The binder covers a mostly helical surface of a Cro/CI family transcriptional regulator from Burkholderiales, possibly one domain of the full protein. This surface runs from a helix in the middle of the chain to the C-terminal stretch.

Target sequence: MEKLLAYLNSLQKAPRQRFVERCNTSEAYLRKAISKGQRLGESLCIKVDRESGGAVRCEDLRPDVDWAYLRDAPLPQAMQEVAHG

Starting binder, an 83-residue miniprotein: SELLKKMSKEEKEELLKEIEFWLEFSSANFYRKALEIFRKVEEKENATEEDRKKAREEYEKLKEENKKRRELLEKAREAVLNS

In silico complex, binder last:
Amino acid sequence: MEKLLAYLNSLQKAPRQRFVERCNTSEAYLRKAISKGQRLGESLCIKVDRESGGAVRCEDLRPDVDWAYLRDAPLPQAMQEVAHG
Amino acid sequence: SELLKKMSKEEKEELLKEIEFWLEFSSANFYRKALEIFRKVEEKENATEEDRKKAREEYEKLKEENKKRRELLEKAREAVLNS
């Protein structure tokens, strides 16, 4: 969470607004979560990683999630079965 | 599919949530891997044109693999929504 705070504080106002909009969240929500030590949901962690260009990684935000496994895992079998018909 | 015929409404809703997660994750993962490919060349002392060509080829392979993964996810989403 300290990396996220530093990242937010490094941005000028306009790029910061675009960043939070692209993450589908708000600066107020992120600053509150940082202040209270709240965990971010996995989907938001992914968006922060993506929109920060990797400056804040999902591994930084949620070290409890096995992101390395997810990056190379095959898609769940159920998805493959329903996609193939 | 046969699996869809056996699934409850609640199971279908959970599968849709998982599909949406994987769609978002594939976008983030592609972007991160693409950045790593080009950062390796940018950080390399005395990078050659051959190094840059290999990076572009690696990027195109990554892009095609991501496209296939996303197409599968989109087909799965459509199948569940139409079930």
């Amino acid at each position: 969470m300290e990396k996220l705070l530093a990242y937010l504080n490094s941005l000028q106002k306009a790029p910061r607004q675009r960043f939070v909009e692209r993450c589908n969240t708000s600066e107020a929500y992120l600053r509150k979560a940082i202040s209270k030590g709240q965990r971010l949901g996995e989907s938001l962690c992914i968006k922060v990683d993506r929109e920060s260009g990797g400056a804040v990684r999902c591994e930084d935000l949620r070290p409890d999630v096995d992101w390395a496994y997810l990056r190379d895992a095959p898609l769940p079998q159920a998805m493959q079965e329903v996609a193939h018909g | 599919s046969e699996l869809l015929k056996k699934m409850s409404k609640e199971e279908k809703e959970e599968l849709l949530k998982e599909i949406e997660f994987w769609l978002e994750f594939s976008s983030a993962n592609f972007y991160r891997k693409a950045l790593e490919i080009f950062r390796k060349v940018e950080e390399k002392e005395n990078a050659t044109e051959e190094d840059r060509k290999k990076a572009r080829e690696e990027y195109e392979k990554l892009k095609e693999e991501n496209k296939k993964r996303r197409e599968l996810l989109e087909k799965a989403r459509e199948a569940v929504l139409n079930s």

Nothing here is measured in a lab: structures and outcomes alike are computational predictions. Each step modifies the reference, the best design so far. The starting binder is the first reference, and it has no reliably predicted position on the target.

## Step 1: position 15

Changing L to F at position 15, in the binder's second helix, leaves the predicted hold on the target about as it was. Neither version settles into a trustworthy binding mode, so there are no contacts to compare. The reference keeps L15.

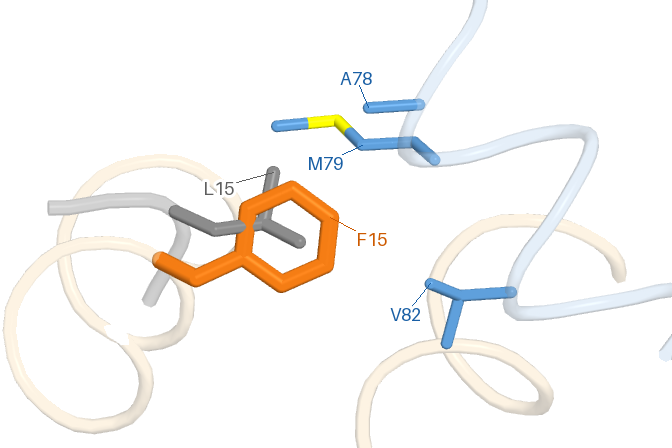
L to F at position 15 near target A78, M79 and V82, with the old side chain gray, the new one orange and target residues blue. These views use one predicted model apiece and draw its polar contacts as dashes; the discussion ignores those that don't recur across predictions.

## Step 2: position 28

Substituting A to V at position 28, in the same helix, should make binding tighter. The model now places the binder, with V28 against target D49 and R50. The larger nonpolar side chain probably gains a foothold on their carbon portions. This variant becomes the reference.

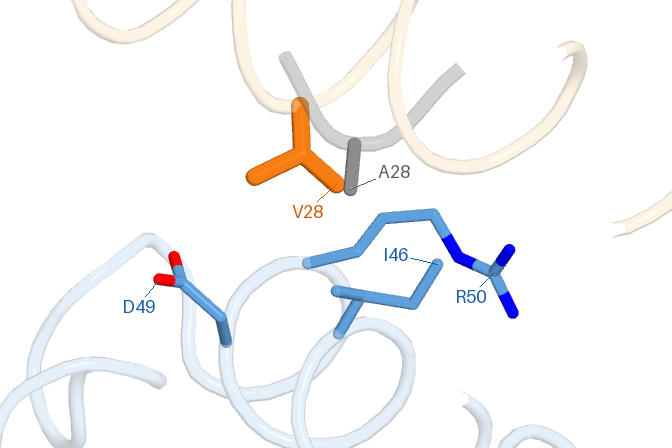
A to V at position 28, with target I46, D49 and R50.

## Step 3: positions 1, 24 and 73

Together, S to V at position 1, E to K at position 24 and L to F at position 73 greatly impair predicted binding. The complex is no longer well defined. In the reference, binder S1 touches target G85, L73 touches L75, and E24 forms salt bridges with K47 and R50. Reversing the charge beside those basic residues is a plausible cause, though it is not tested alone. All three are dropped.

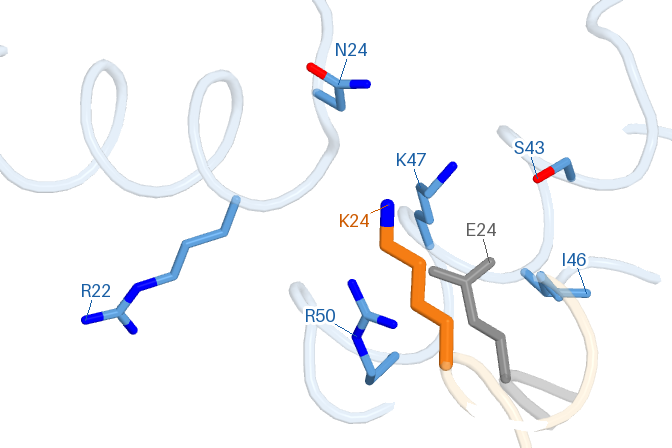
E to K at position 24, laid onto the earlier design's pose, with target S43, I46, K47 and R50.

## Step 4: positions 72 and 79

Combining L to T at position 72 with A to R at position 79, both in the third helix, is likely an improvement. Binder T72 keeps target L75 but gives up Q80 and A83. Where A79 touched only target V82, the long arginine lies along V82 and A83 and hydrogen-bonds to their backbone. Binder A76 also reaches V82. Either substitution could be responsible, and both enter the reference.

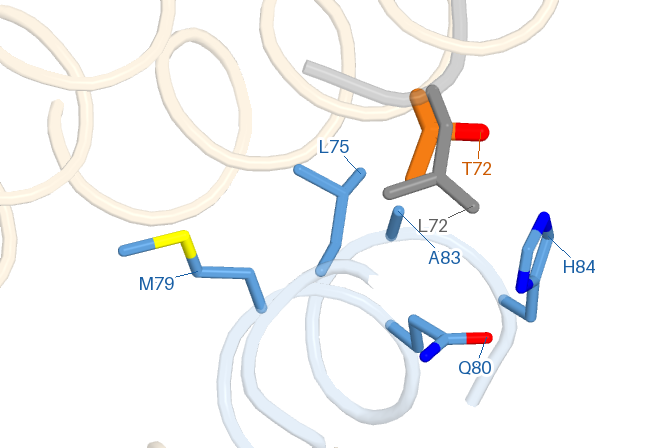
L to T at position 72, with target L75, Q80 and A83 among the neighbors.

## Step 5: position 28

In terms of predicted binding, V to F at position 28 improves on the reference. The ring retains valine's contacts with target I46, D49 and R50 and extends to C58. Fuller occupation of this site seems to outweigh losses nearby, including the hydrogen bond from binder N29 to target R71. F28 is carried forward.

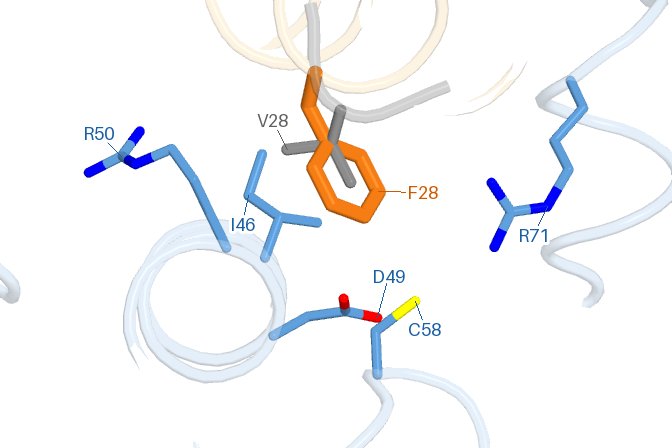
V to F at position 28, with target I46, D49, R50 and C58.

## Step 6: position 21

With F to L at position 21, modelled binding is sharply diminished. Phenylalanine rests against target E42 and S43, whereas leucine reaches only S43, and binder K33 loses packing against target R71. A broad ring may cover this part of the helix better than a branched chain. F21 stays.

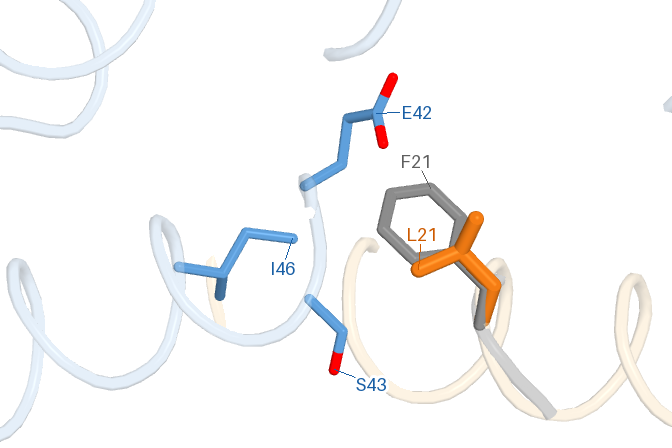
F to L at position 21, with target E42, S43 and I46.

## Step 7: position 28

Changing F to P at position 28 leaves the predicted hold much looser. Proline keeps target I46 but loses D49, R50 and C58, and a new salt bridge from binder R32 to target E59 does not compensate. Proline probably underfills the site and, lacking a backbone NH, may also distort the helix. F28 stays.

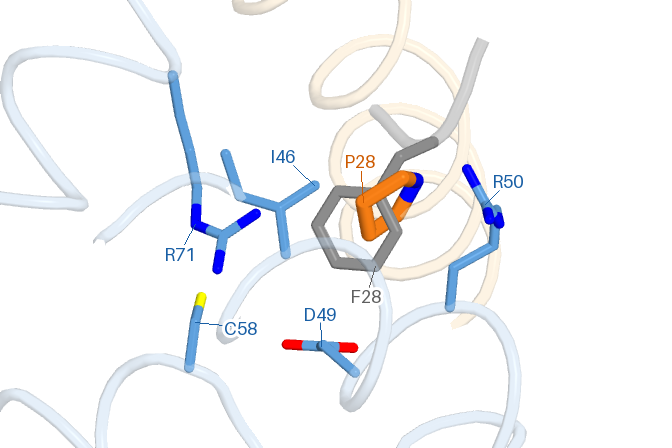
F to P at position 28, with target I46, D49, R50 and C58.

## Step 8: position 27

Adding S to E at position 27 should make little difference to binding. Neither side chain makes a lasting contact with the target, which likely explains the tolerance, although binder E24 loses packing against target K47. The reference is unchanged.

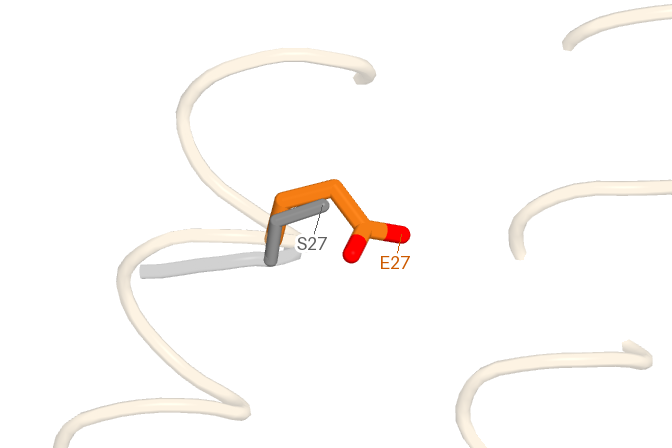
S to E at position 27, with no target residue close enough to draw.

## Step 9: position 29

The substitution N to E at position 29 severely impairs predicted binding. In the current reference, N29 hydrogen-bonds to the backbone of target R71. Glutamate trades that bond for a salt bridge with R71, while binder K33 loses its contacts with R71 and D72. An amide can donate a hydrogen bond and a carboxylate cannot, so the new charge pair apparently comes at the cost of a better polar network. N29 stays.

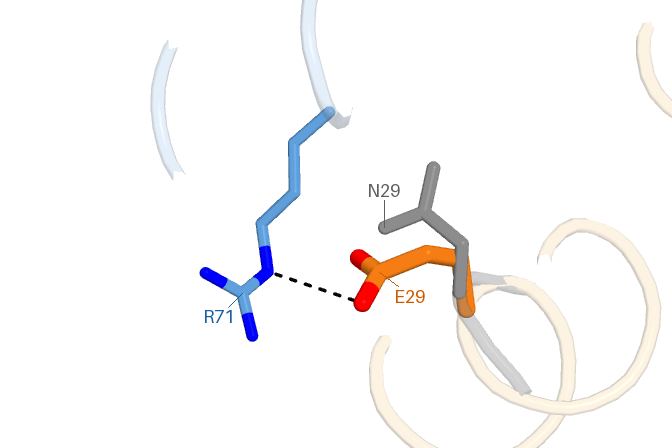
N to E at position 29, with target R71.

## Step 10: position 32

Changing R to E at position 32 is likely a wash. Arginine pairs with target D49 but sits near the like charge of R57. Glutamate pairs with target R57 and R71 but sits near D49. Each charge meets both attraction and repulsion, which may explain the tie. The reference keeps R32.

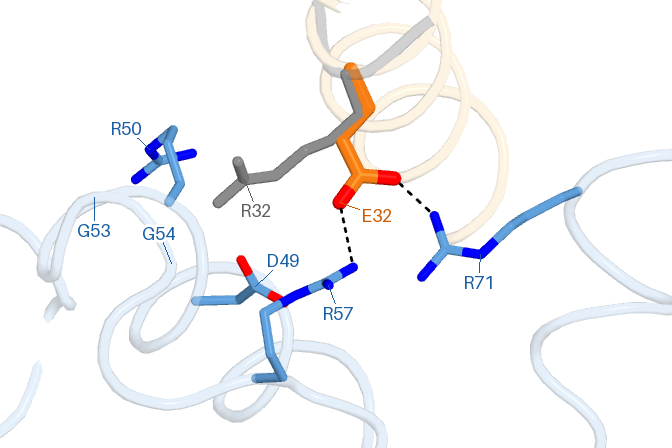
R to E at position 32, with target D49, R57 and R71 among the neighbors.

## Step 11: position 25

For predicted binding, F to N at position 25 is a step backward. The ring lies against target I46, W67, L70 and R71. Asparagine retains only L70, adding a hydrogen bond to its backbone, and binder N29 loses its bond to R71. A small polar group seems a poor match for this largely hydrophobic patch. F25 stays.

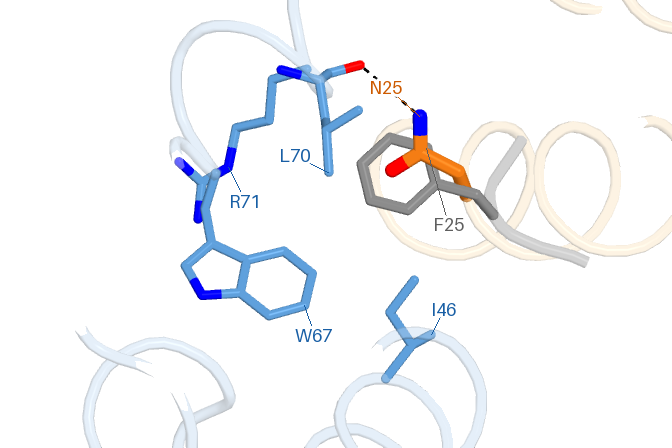
F to N at position 25, with target I46, W67, L70 and R71.

## Step 12: positions 21, 32 and 76

With F to R at position 21, R to H at position 32 and A to I at position 76, modelled binding is greatly diminished. The binder can no longer be placed reliably. In the reference, F21 covers target E42 and S43, R32 pairs with D49, and A76 sits against M79, V82 and A83. Isoleucine might crowd that last site, but the blame cannot be apportioned. None is kept.

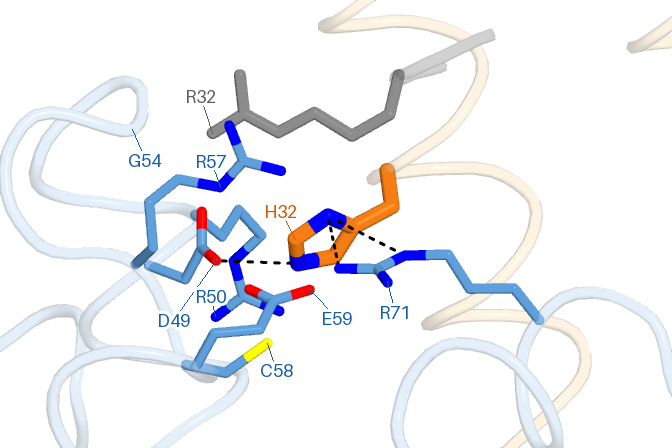
R to H at position 32, with target D49, R57 and E59 among the neighbors.

## Step 13: position 19

Changing I to L at position 19 leaves the predicted hold essentially as it was. Both isomers touch target M79, suggesting that either nonpolar shape serves, although binder A76 slips away from M79. The reference keeps I19.

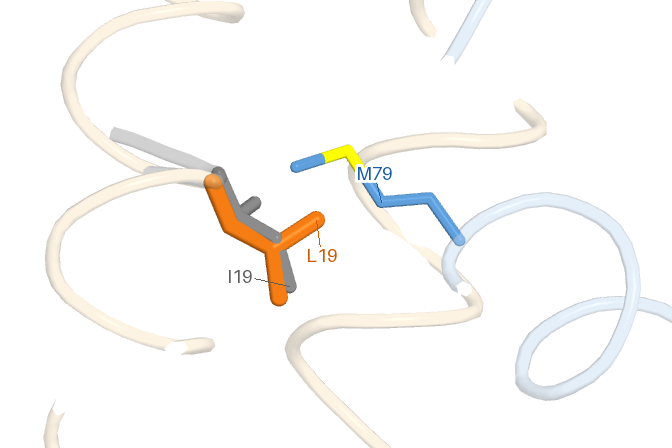
I to L at position 19, with target M79.

## Step 14: position 21

On its own, F to R at position 21 should make binding weaker. Arginine replaces the ring's packing against target E42 and S43 with a salt bridge to E42, and binder F25 loses target W67 and R71. The setback is milder than with leucine, perhaps because the charge pair partly offsets the missing ring. It is also milder than in step 12, implying that the other substitutions contribute there. F21 stays.

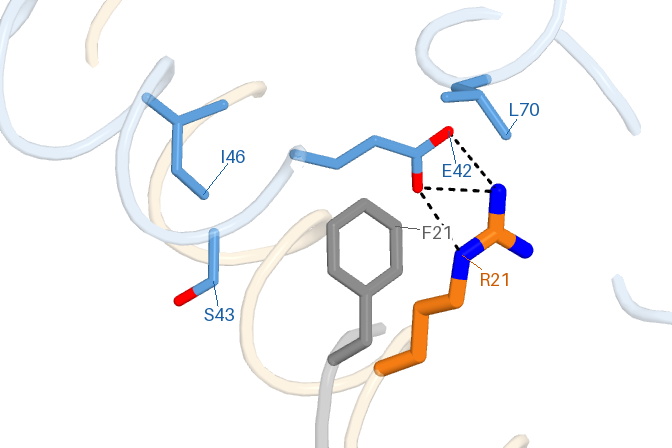
F to R at position 21, with target E42, S43, I46 and L70.

## Step 15: positions 22, 24 and 33

Together, W to Y at position 22, E to Y at position 24 and K to F at position 33 heavily impair predicted binding. No dependable complex emerges. In the reference, W22 spans target L70, L75, P76 and M79, E24 bonds to S43 and K47, and K33 bonds to the R71 backbone and D72. Shrinking the ring and removing both charges could each matter. All three are dropped.

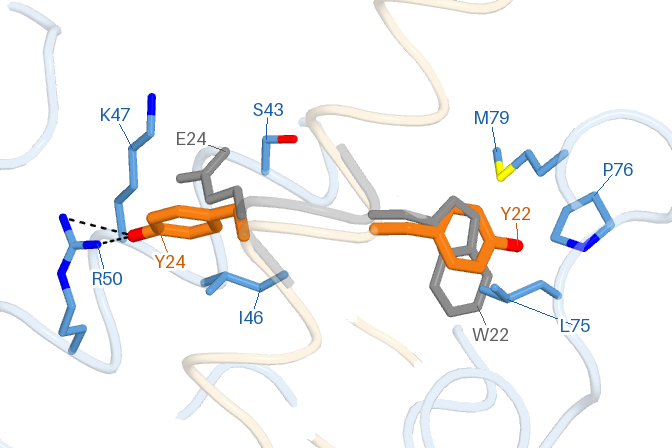
E to Y at position 24 and W to Y at position 22, with target S43, K47, L75 and M79 among the neighbors.

## Step 16: positions 15, 27 and 32

Combining L to F at position 15, S to E at position 27 and R to N at position 32 is likely an improvement. Binder F15 extends leucine's contact with target M79 to A78 and V82, and E27 still makes no lasting contact. N32 only grazes target R57 and R71, shedding both the D49 salt bridge and the like-charge encounter. The wider hydrophobic contact may help now that the binder has a defined position, unlike in step 1, but no variant isolates it in this background. All three are kept.

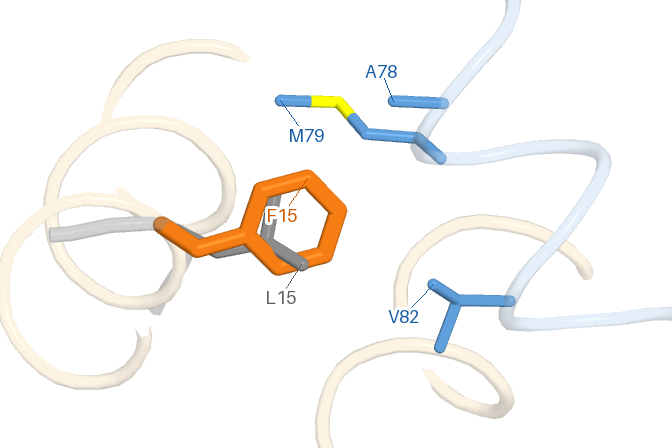
L to F at position 15, with target A78, M79 and V82.

## What the target wants

The design from step 16 is the best overall, with a confidently modelled interface and far better predicted binding than the start.

Final binder: SELLKKMSKEEKEEFLKEIEFWLEFSEFNFYNKALEIFRKVEEKENATEEDRKKAREEYEKLKEENKKRRETLEKARERVLNS

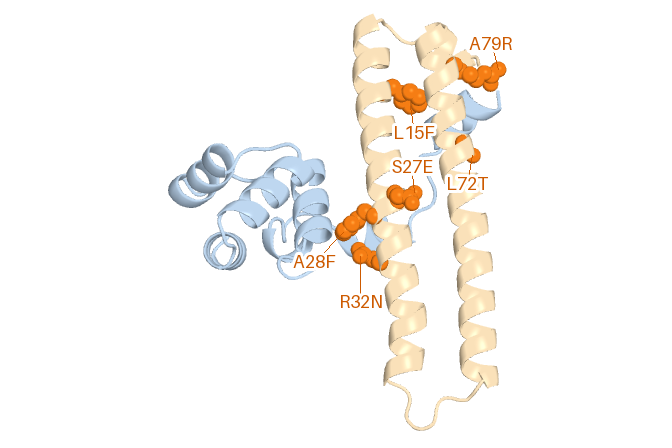
The final complex, with the target pale blue, the binder pale orange and side chains that differ from the start as orange spheres.

The predictions favor aromatic side chains along the binder's second helix: F21 against target E42, F25 on the I46, W67 and L70 patch, and F28 reaching C58. Binder W22 and F15 extend this face toward target M79, though their support comes only from combined substitutions.

Around that core, the models favor a hydrogen-bond donor such as N29 for the target's R71 backbone. Less directly, they support an acid at binder position 24 facing target K47, a base at 33 facing D72, and T72 with R79 along the target's C-terminal stretch. Positions 19, 27 and 32 tolerate the single substitutions tried.

The predictions argue against replacing the rings at 21 and 25 with the nonaromatic residues tested, and against proline at 28. They also disfavor adding a salt bridge at the expense of ring packing or backbone hydrogen bonds.